User: An aspartate on a loop of the target, the MGS-like domain of the carbamoyl phosphate synthase large chain from Clostridium perfringens, sits against this nanobody's CDR2. Both chains are numbered sequentially.

Target: MYTGDKGKTILATIKKHDKKEFMELSKDLDKLGYNFIATTGTANELREAGIDAKEVRRIGEESPNIMDLIKNKEIDLVVNTPTKANDSKRDGFHIRRAAIERNIGVMTSLDTLKALVELQKEGAHNRELEVFNLI

Starting nanobody: QVQLVETGGGLVQAGGSLRLSCAASGNNFGSYRMGWFRQAPGKQRELVAAIGRFGKTNYADSVKGRFTISRDNTKGSVYLQMNSLKPEDTAVYYCAAATGGFEEEAFKYWGRGTQVTVSS

The predicted pose of the binder on its target:
Amino acid sequence: MYTGDKGKTILATIKKHDKKEFMELSKDLDKLGYNFIATTGTANELREAGIDAKEVRRIGEESPNIMDLIKNKEIDLVVNTPTKANDSKRDGFHIRRAAIERNIGVMTSLDTLKALVELQKEGAHNRELEVFNLI
Amino acid sequence: QVQLVETGGGLVQAGGSLRLSCAASGNNFGSYRMGWFRQAPGKQRELVAAIGRFGKTNYADSVKGRFTISRDNTKGSVYLQMNSLKPEDTAVYYCAAATGGFEEEAFKYWGRGTQVTVSS
């Protein structure tokens, strides 16, 4: 059984000034097989960067919205860079709590996401070497 | 586990069209990235077109503008519409499913292939 190849769906809710860095990381994640679901602004930027993305409605909007996807286990990783605005801060808190209650990983820092990308690039390389060395 | 069966191949004159279909059986079709590959005799297998879970498409330069990949997640099917066919398109065409990226090594499930022959 090959680990880590299924369940690579990221829900992304990225504050404005983090979006540039997020887009660069998303190119690497796309090559690693990750799929993206995002709110409108982030989804549009992903698509402009050539990355497959599904748009989802915000918390409190008509179904299906972010909470429906989390509840239905359609999300494997949440990347949410928090904002200081009261309304967006409240939404981010609910998203993170719902994900944690359902054992969905949560990252609130692009530095952590970058570390994941680097580890998975190294893991893919090491697996190729191990295959050649199996006798 | 997903099983893939291609149909729609055949003999066609240059300039003609064919539509390949790939029927998927098994679980989780919507979770896979899908691709069409082809292999001509004596050549390496090459990616022709790929489609993401949410519909993002990618094409080999040699077929861009002539071929269109699509998917129907309700039916569990992937299609390749091939227009303006050339003798150089003659190959066995394979449907494949990936659990990771779009590199050939990420495609773990493969159909048996369907022959497309384009005569001059």

How are mutations here judged?

Advisor: Every verdict on binding comes from a prediction of the interface, so structures and outcomes alike are computed, not measured.

User: The first candidate combines K56N in CDR2 with G100V and G101A in CDR3. Lys56 lies against target Gly50 and Asp52, hydrogen-bonding to the latter through its backbone, while the glycines graze the target between Asp30 and Gly33. What happens?

Advisor: Predicted affinity falls, and no reliable pose emerges. The glycines' replacements may crowd the surface, but no mutation is isolated.

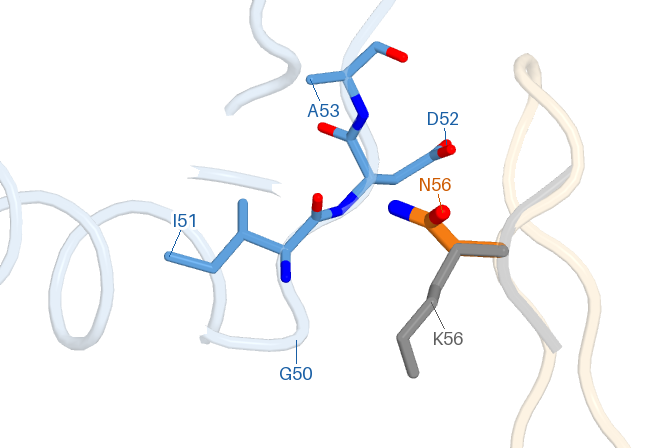
K56N laid onto the earlier pose near target Gly50 to Ala53, with the old side chain gray, the new one orange and target residues blue. These views use one predicted model apiece and draw its polar contacts as dashes; the text goes by what most predictions agree on, which may be fewer bonds.

User: What about G52R? The binder's Gly52, in CDR2, only brushes the target's Asp52.

Advisor: Computed binding goes up, making this the working design. Arg52 forms a salt bridge with target Asp30 and packs against Asp52, though binder Arg53 loses its backbone bond there. A long, positive side chain probably suits this acidic patch.

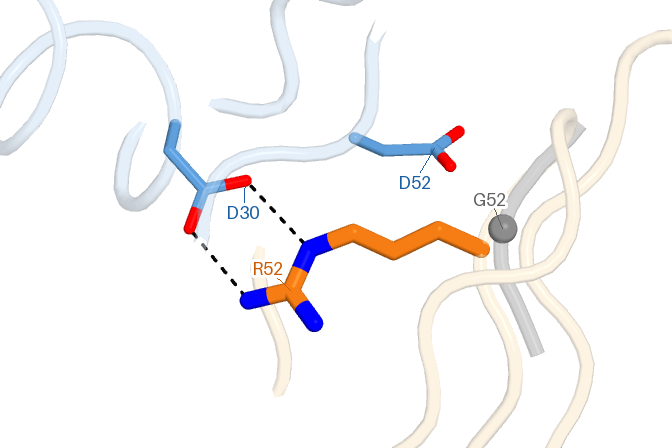
G52R with target Asp30 and Asp52.

User: Ser31 in CDR1 has no lasting target contact. How does S31N fare?

Advisor: It is expected to be a stronger binder and is carried forward. Asn31 reaches target Gly7, and binder Phe54 gains contact with Thr9, suggesting a snugger fit.

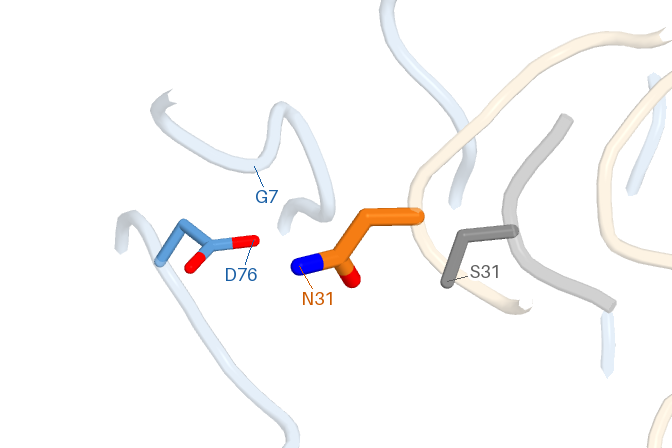
S31N with target Gly7 and Asp76.

User: Take R33T, R53K and F54Y together. In CDR1, Arg33 salt-bridges target Asp30 and hydrogen-bonds to Asn35 and the Asp30 and Tyr34 backbones. In CDR2, Arg53 bonds to target Thr9 and touches Asn35, while Phe54 covers the strands around Ile37 and Ala53.

Advisor: Predicted affinity decreases. Thr33 makes no stable contact, Lys53 preserves the arginine's contacts, and Tyr54 keeps most of its packing. Binder Tyr32 also leaves target Asp5. Losing Arg33's network is a plausible cause, though the mutations aren't separated.

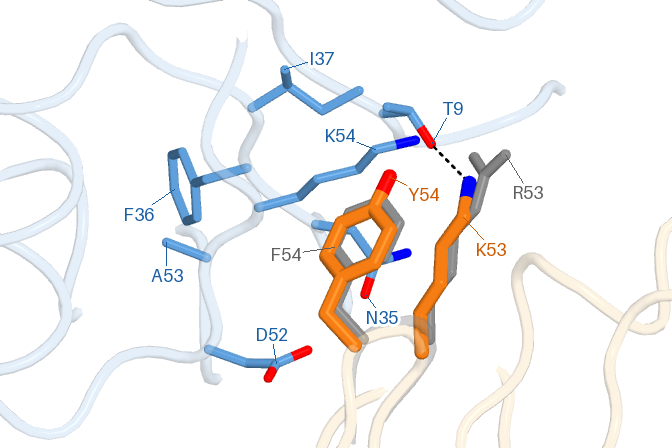
F54Y and R53K with target Thr9, Asn35 to Ile37 and Asp52 to Lys54.

User: And G55D, where the CDR2 glycine's backbone hydrogen-bonds to target Asp52?

Advisor: Computed binding goes down sharply. Asp55 hardly meets Asp52, the bond disappears, and binder Gln1 and Tyr109 lose target Asp5. Like charges probably repel, and the turn may need glycine's flexibility.

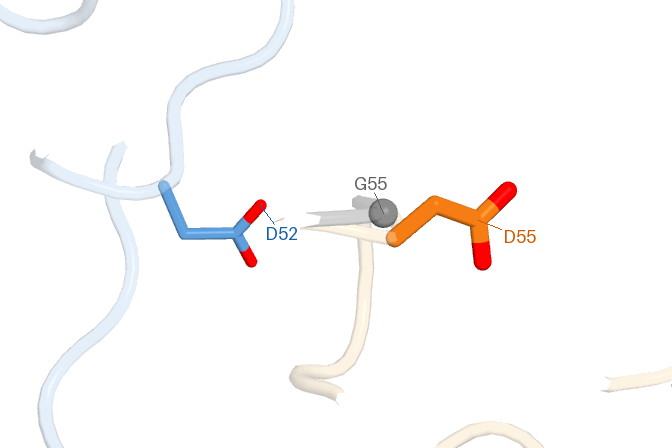
G55D with target Asp52.

User: Suppose we combine Y32N, R52N and T99D. Tyr32 in CDR1 hydrogen-bonds to target Asp5, Thr99 in CDR3 rests against it, and Arg52 pairs with Asp30.

Advisor: This is expected to be a much weaker binder, with no trustworthy pose. Removing a positive charge and adding a negative one beside aspartates could both hurt, but their shares are unknown.

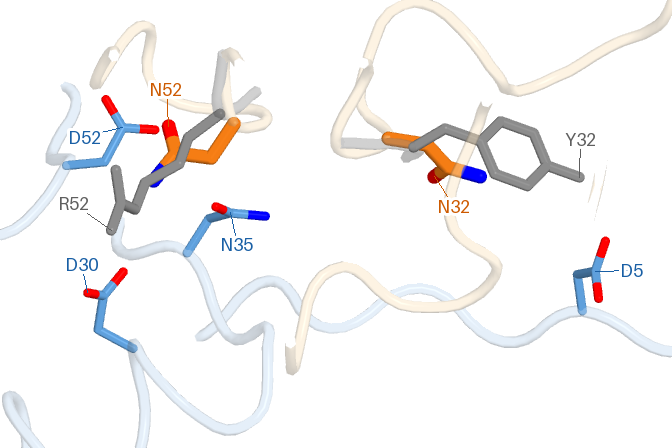
R52N and Y32N laid onto the earlier pose, with target Asp5, Asp30, Asn35 and Asp52.

User: What does R33L do alone, replacing the arginine that links target Asp30, Gly33, Tyr34 and Asn35?

Advisor: Predicted affinity falls. Leu33 finds no stable partner and the pose shifts. Binder Arg52 takes over bonds to Tyr34 and Asn35, apparently without making up the loss. Like threonine, leucine lacks the reach and charge this spot seems to need.

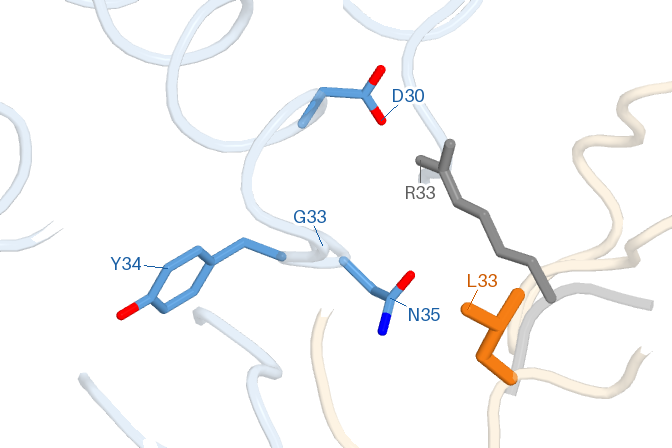
R33L with target Asp30 and Gly33 to Asn35.

User: Gly101 in CDR3 skims target Lys31, Leu32 and Gly33. What follows from G101P?

Advisor: A decrease in predicted affinity. Pro101 packs against target Lys8 and Leu32, and binder Arg52 gains bonds to the target backbone, but Arg33 loses its salt bridge to Asp30. The rigid ring may buy packing at the expense of a more valuable interaction.

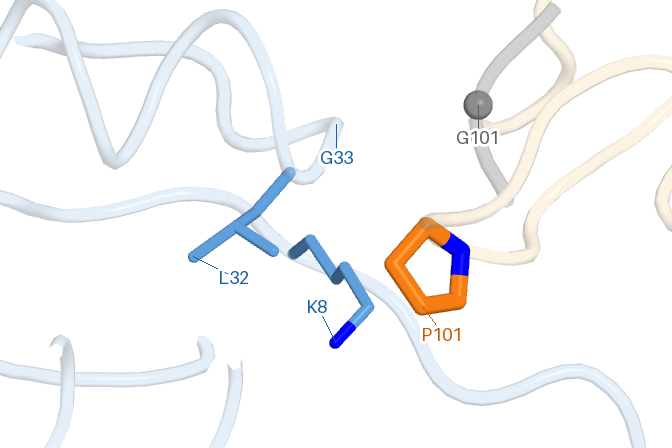
G101P with target Lys8, Leu32 and Gly33, the old binder laid onto the new pose.

User: Consider R52N, R53T and G100N. The arginines engage target Asp30 and Thr9 respectively, and Gly100 lightly touches Lys8, Leu32 and Gly33.

Advisor: Computed binding goes down steeply, and the model cannot place the nanobody with confidence. Stripping positive charge from CDR2 may contribute, as may filling position 100.

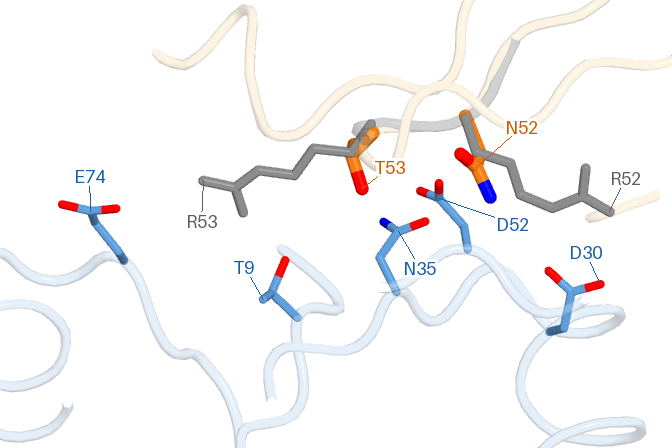
R53T and R52N laid onto the earlier pose, with target Thr9, Asp30, Asn35, Asp52 and Glu74.

User: And G100R by itself, at that same lightly touching glycine?

Advisor: Predicted affinity falls a long way. Arg100 holds no steady contact, and binder Gln1 and Tyr32 let go of target Asp5. There may be little room for a side chain, which would fit the earlier valine and asparagine candidates too.

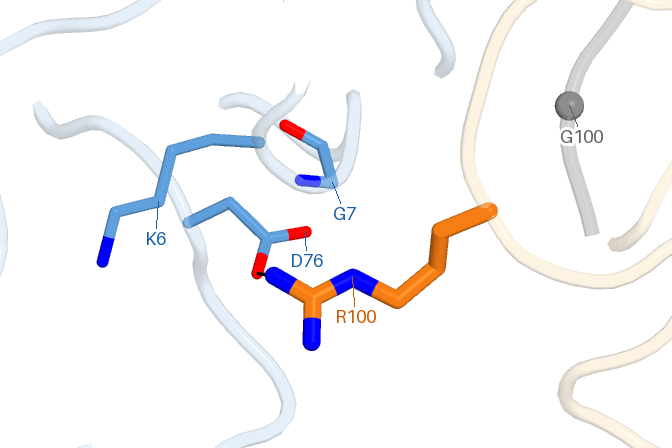
G100R with target Lys6, Gly7 and Asp76, the old binder laid onto the new pose.

User: How about T99S, trimming the threonine that leans on target Asp5?

Advisor: A weaker binder is expected. Ser99 instead touches target Gly4 and bonds to its backbone. Threonine's methyl group probably helps maintain the packing on Asp5.

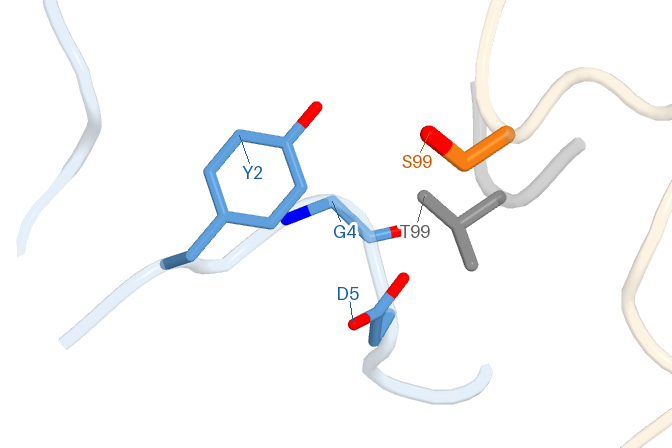
T99S with target Tyr2, Gly4 and Asp5.

User: Now R53K, K56T and A106S. Arg53 meets target Thr9 and Asn35, Lys56 meets Gly50 and Asp52, and Ala106 in CDR3 has no regular contact.

Advisor: Predicted affinity increases, and this becomes the working design. Lys53 keeps the old contacts and adds a backbone bond to Asp52. Thr56 gives up Gly50 but keeps its backbone bond to Asp52 and adds a side-chain one. Ser106 stays clear. Closer bonding around Asp52 is the likely explanation, though no single mutation can take the credit.

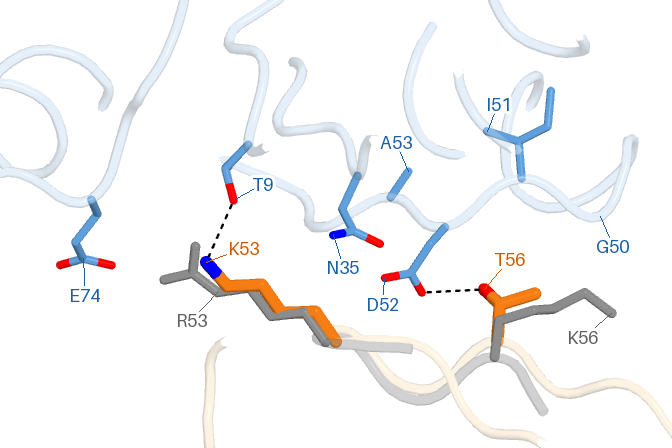
R53K and K56T with target Thr9, Asn35, Gly50 to Ala53 and Glu74.

User: What if Y32I replaces the tyrosine that bonds to and packs against target Asp5?

Advisor: Computed binding goes down. Ile32 loses both interactions, presumably because it is shorter and has no hydroxyl.

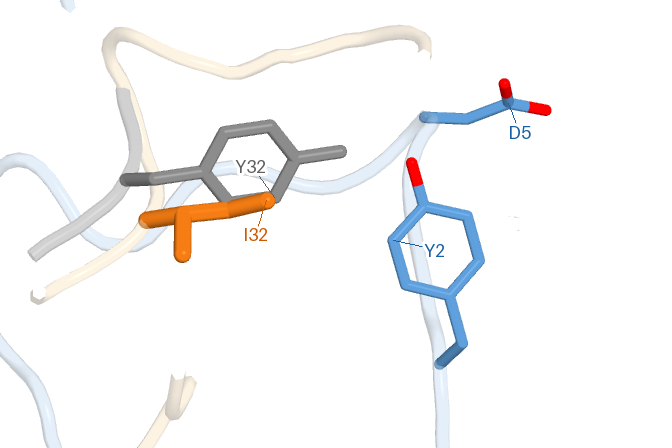
Y32I with target Tyr2 and Asp5.

User: Gly30 in CDR1 makes no persistent contact. Does G30V matter?

Advisor: Predicted affinity is about the same, so the glycine stays. Val30 also remains off the target, which probably explains the tolerance.

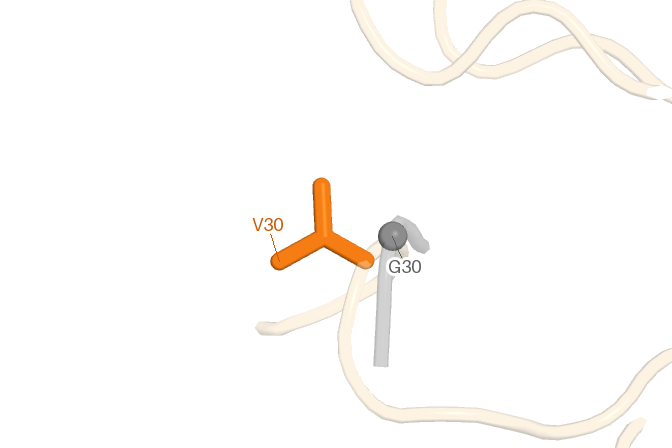
G30V, with no target residue near enough to draw.

User: And Y32R, again replacing the tyrosine on target Asp5?

Advisor: Predicted affinity decreases. Arg32 forms no lasting contact despite its complementary charge. Together with isoleucine, this suggests that the ring's shape and the hydroxyl's placement matter here.

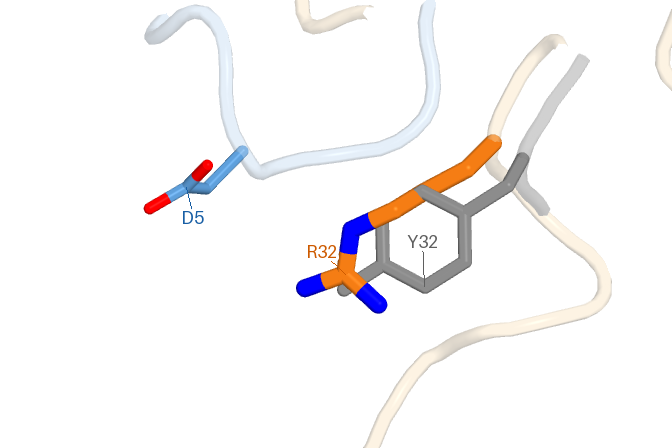
Y32R with target Asp5.

User: Which design is best overall?

Advisor: The one carrying S31N, G52R, R53K, K56T and A106S. It has a confidently predicted interface and is expected to be a much stronger binder than the start.

Final nanobody: QVQLVETGGGLVQAGGSLRLSCAASGNNFGNYRMGWFRQAPGKQRELVAAIRKFGTTNYADSVKGRFTISRDNTKGSVYLQMNSLKPEDTAVYYCAAATGGFEEESFKYWGRGTQVTVSS

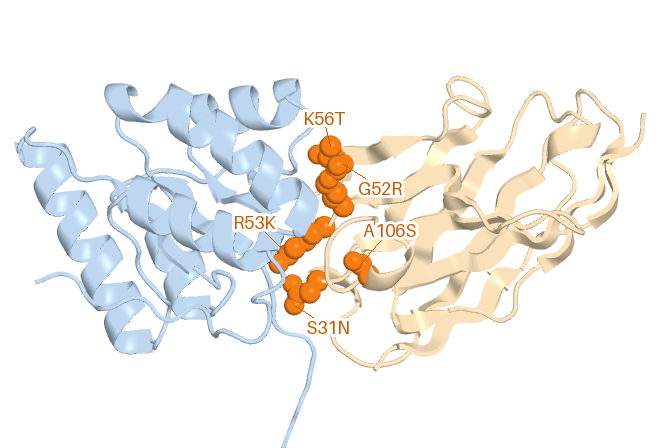
The final complex, target pale blue and binder pale orange, with side chains that differ from the start as orange spheres.

User: So what does this target want?

Advisor: The predictions favor a binder organized around the target's aspartates. Asp30 takes long, positive side chains from binder Arg33 and Arg52. Asp52 takes backbone hydrogen bonds from binder positions 53 to 56, with glycine at 55 and a hydroxyl from Thr56. Binder Lys53 reaches target Thr9, while Phe54 lays an aromatic ring across the neighboring strands, although neither position is tested alone. Target Asp5 is held by binder Tyr32, Thr99 and Tyr109, and asparagine is preferred to serine at nearby binder position 31.

The predictions disfavor negative charge beside target Asp52, shorter neutral replacements for binder Arg33, losing Tyr32 or Thr99, and enlarging Gly100 or Gly101. Added positive charge appears useful only where it can actually reach an acidic partner.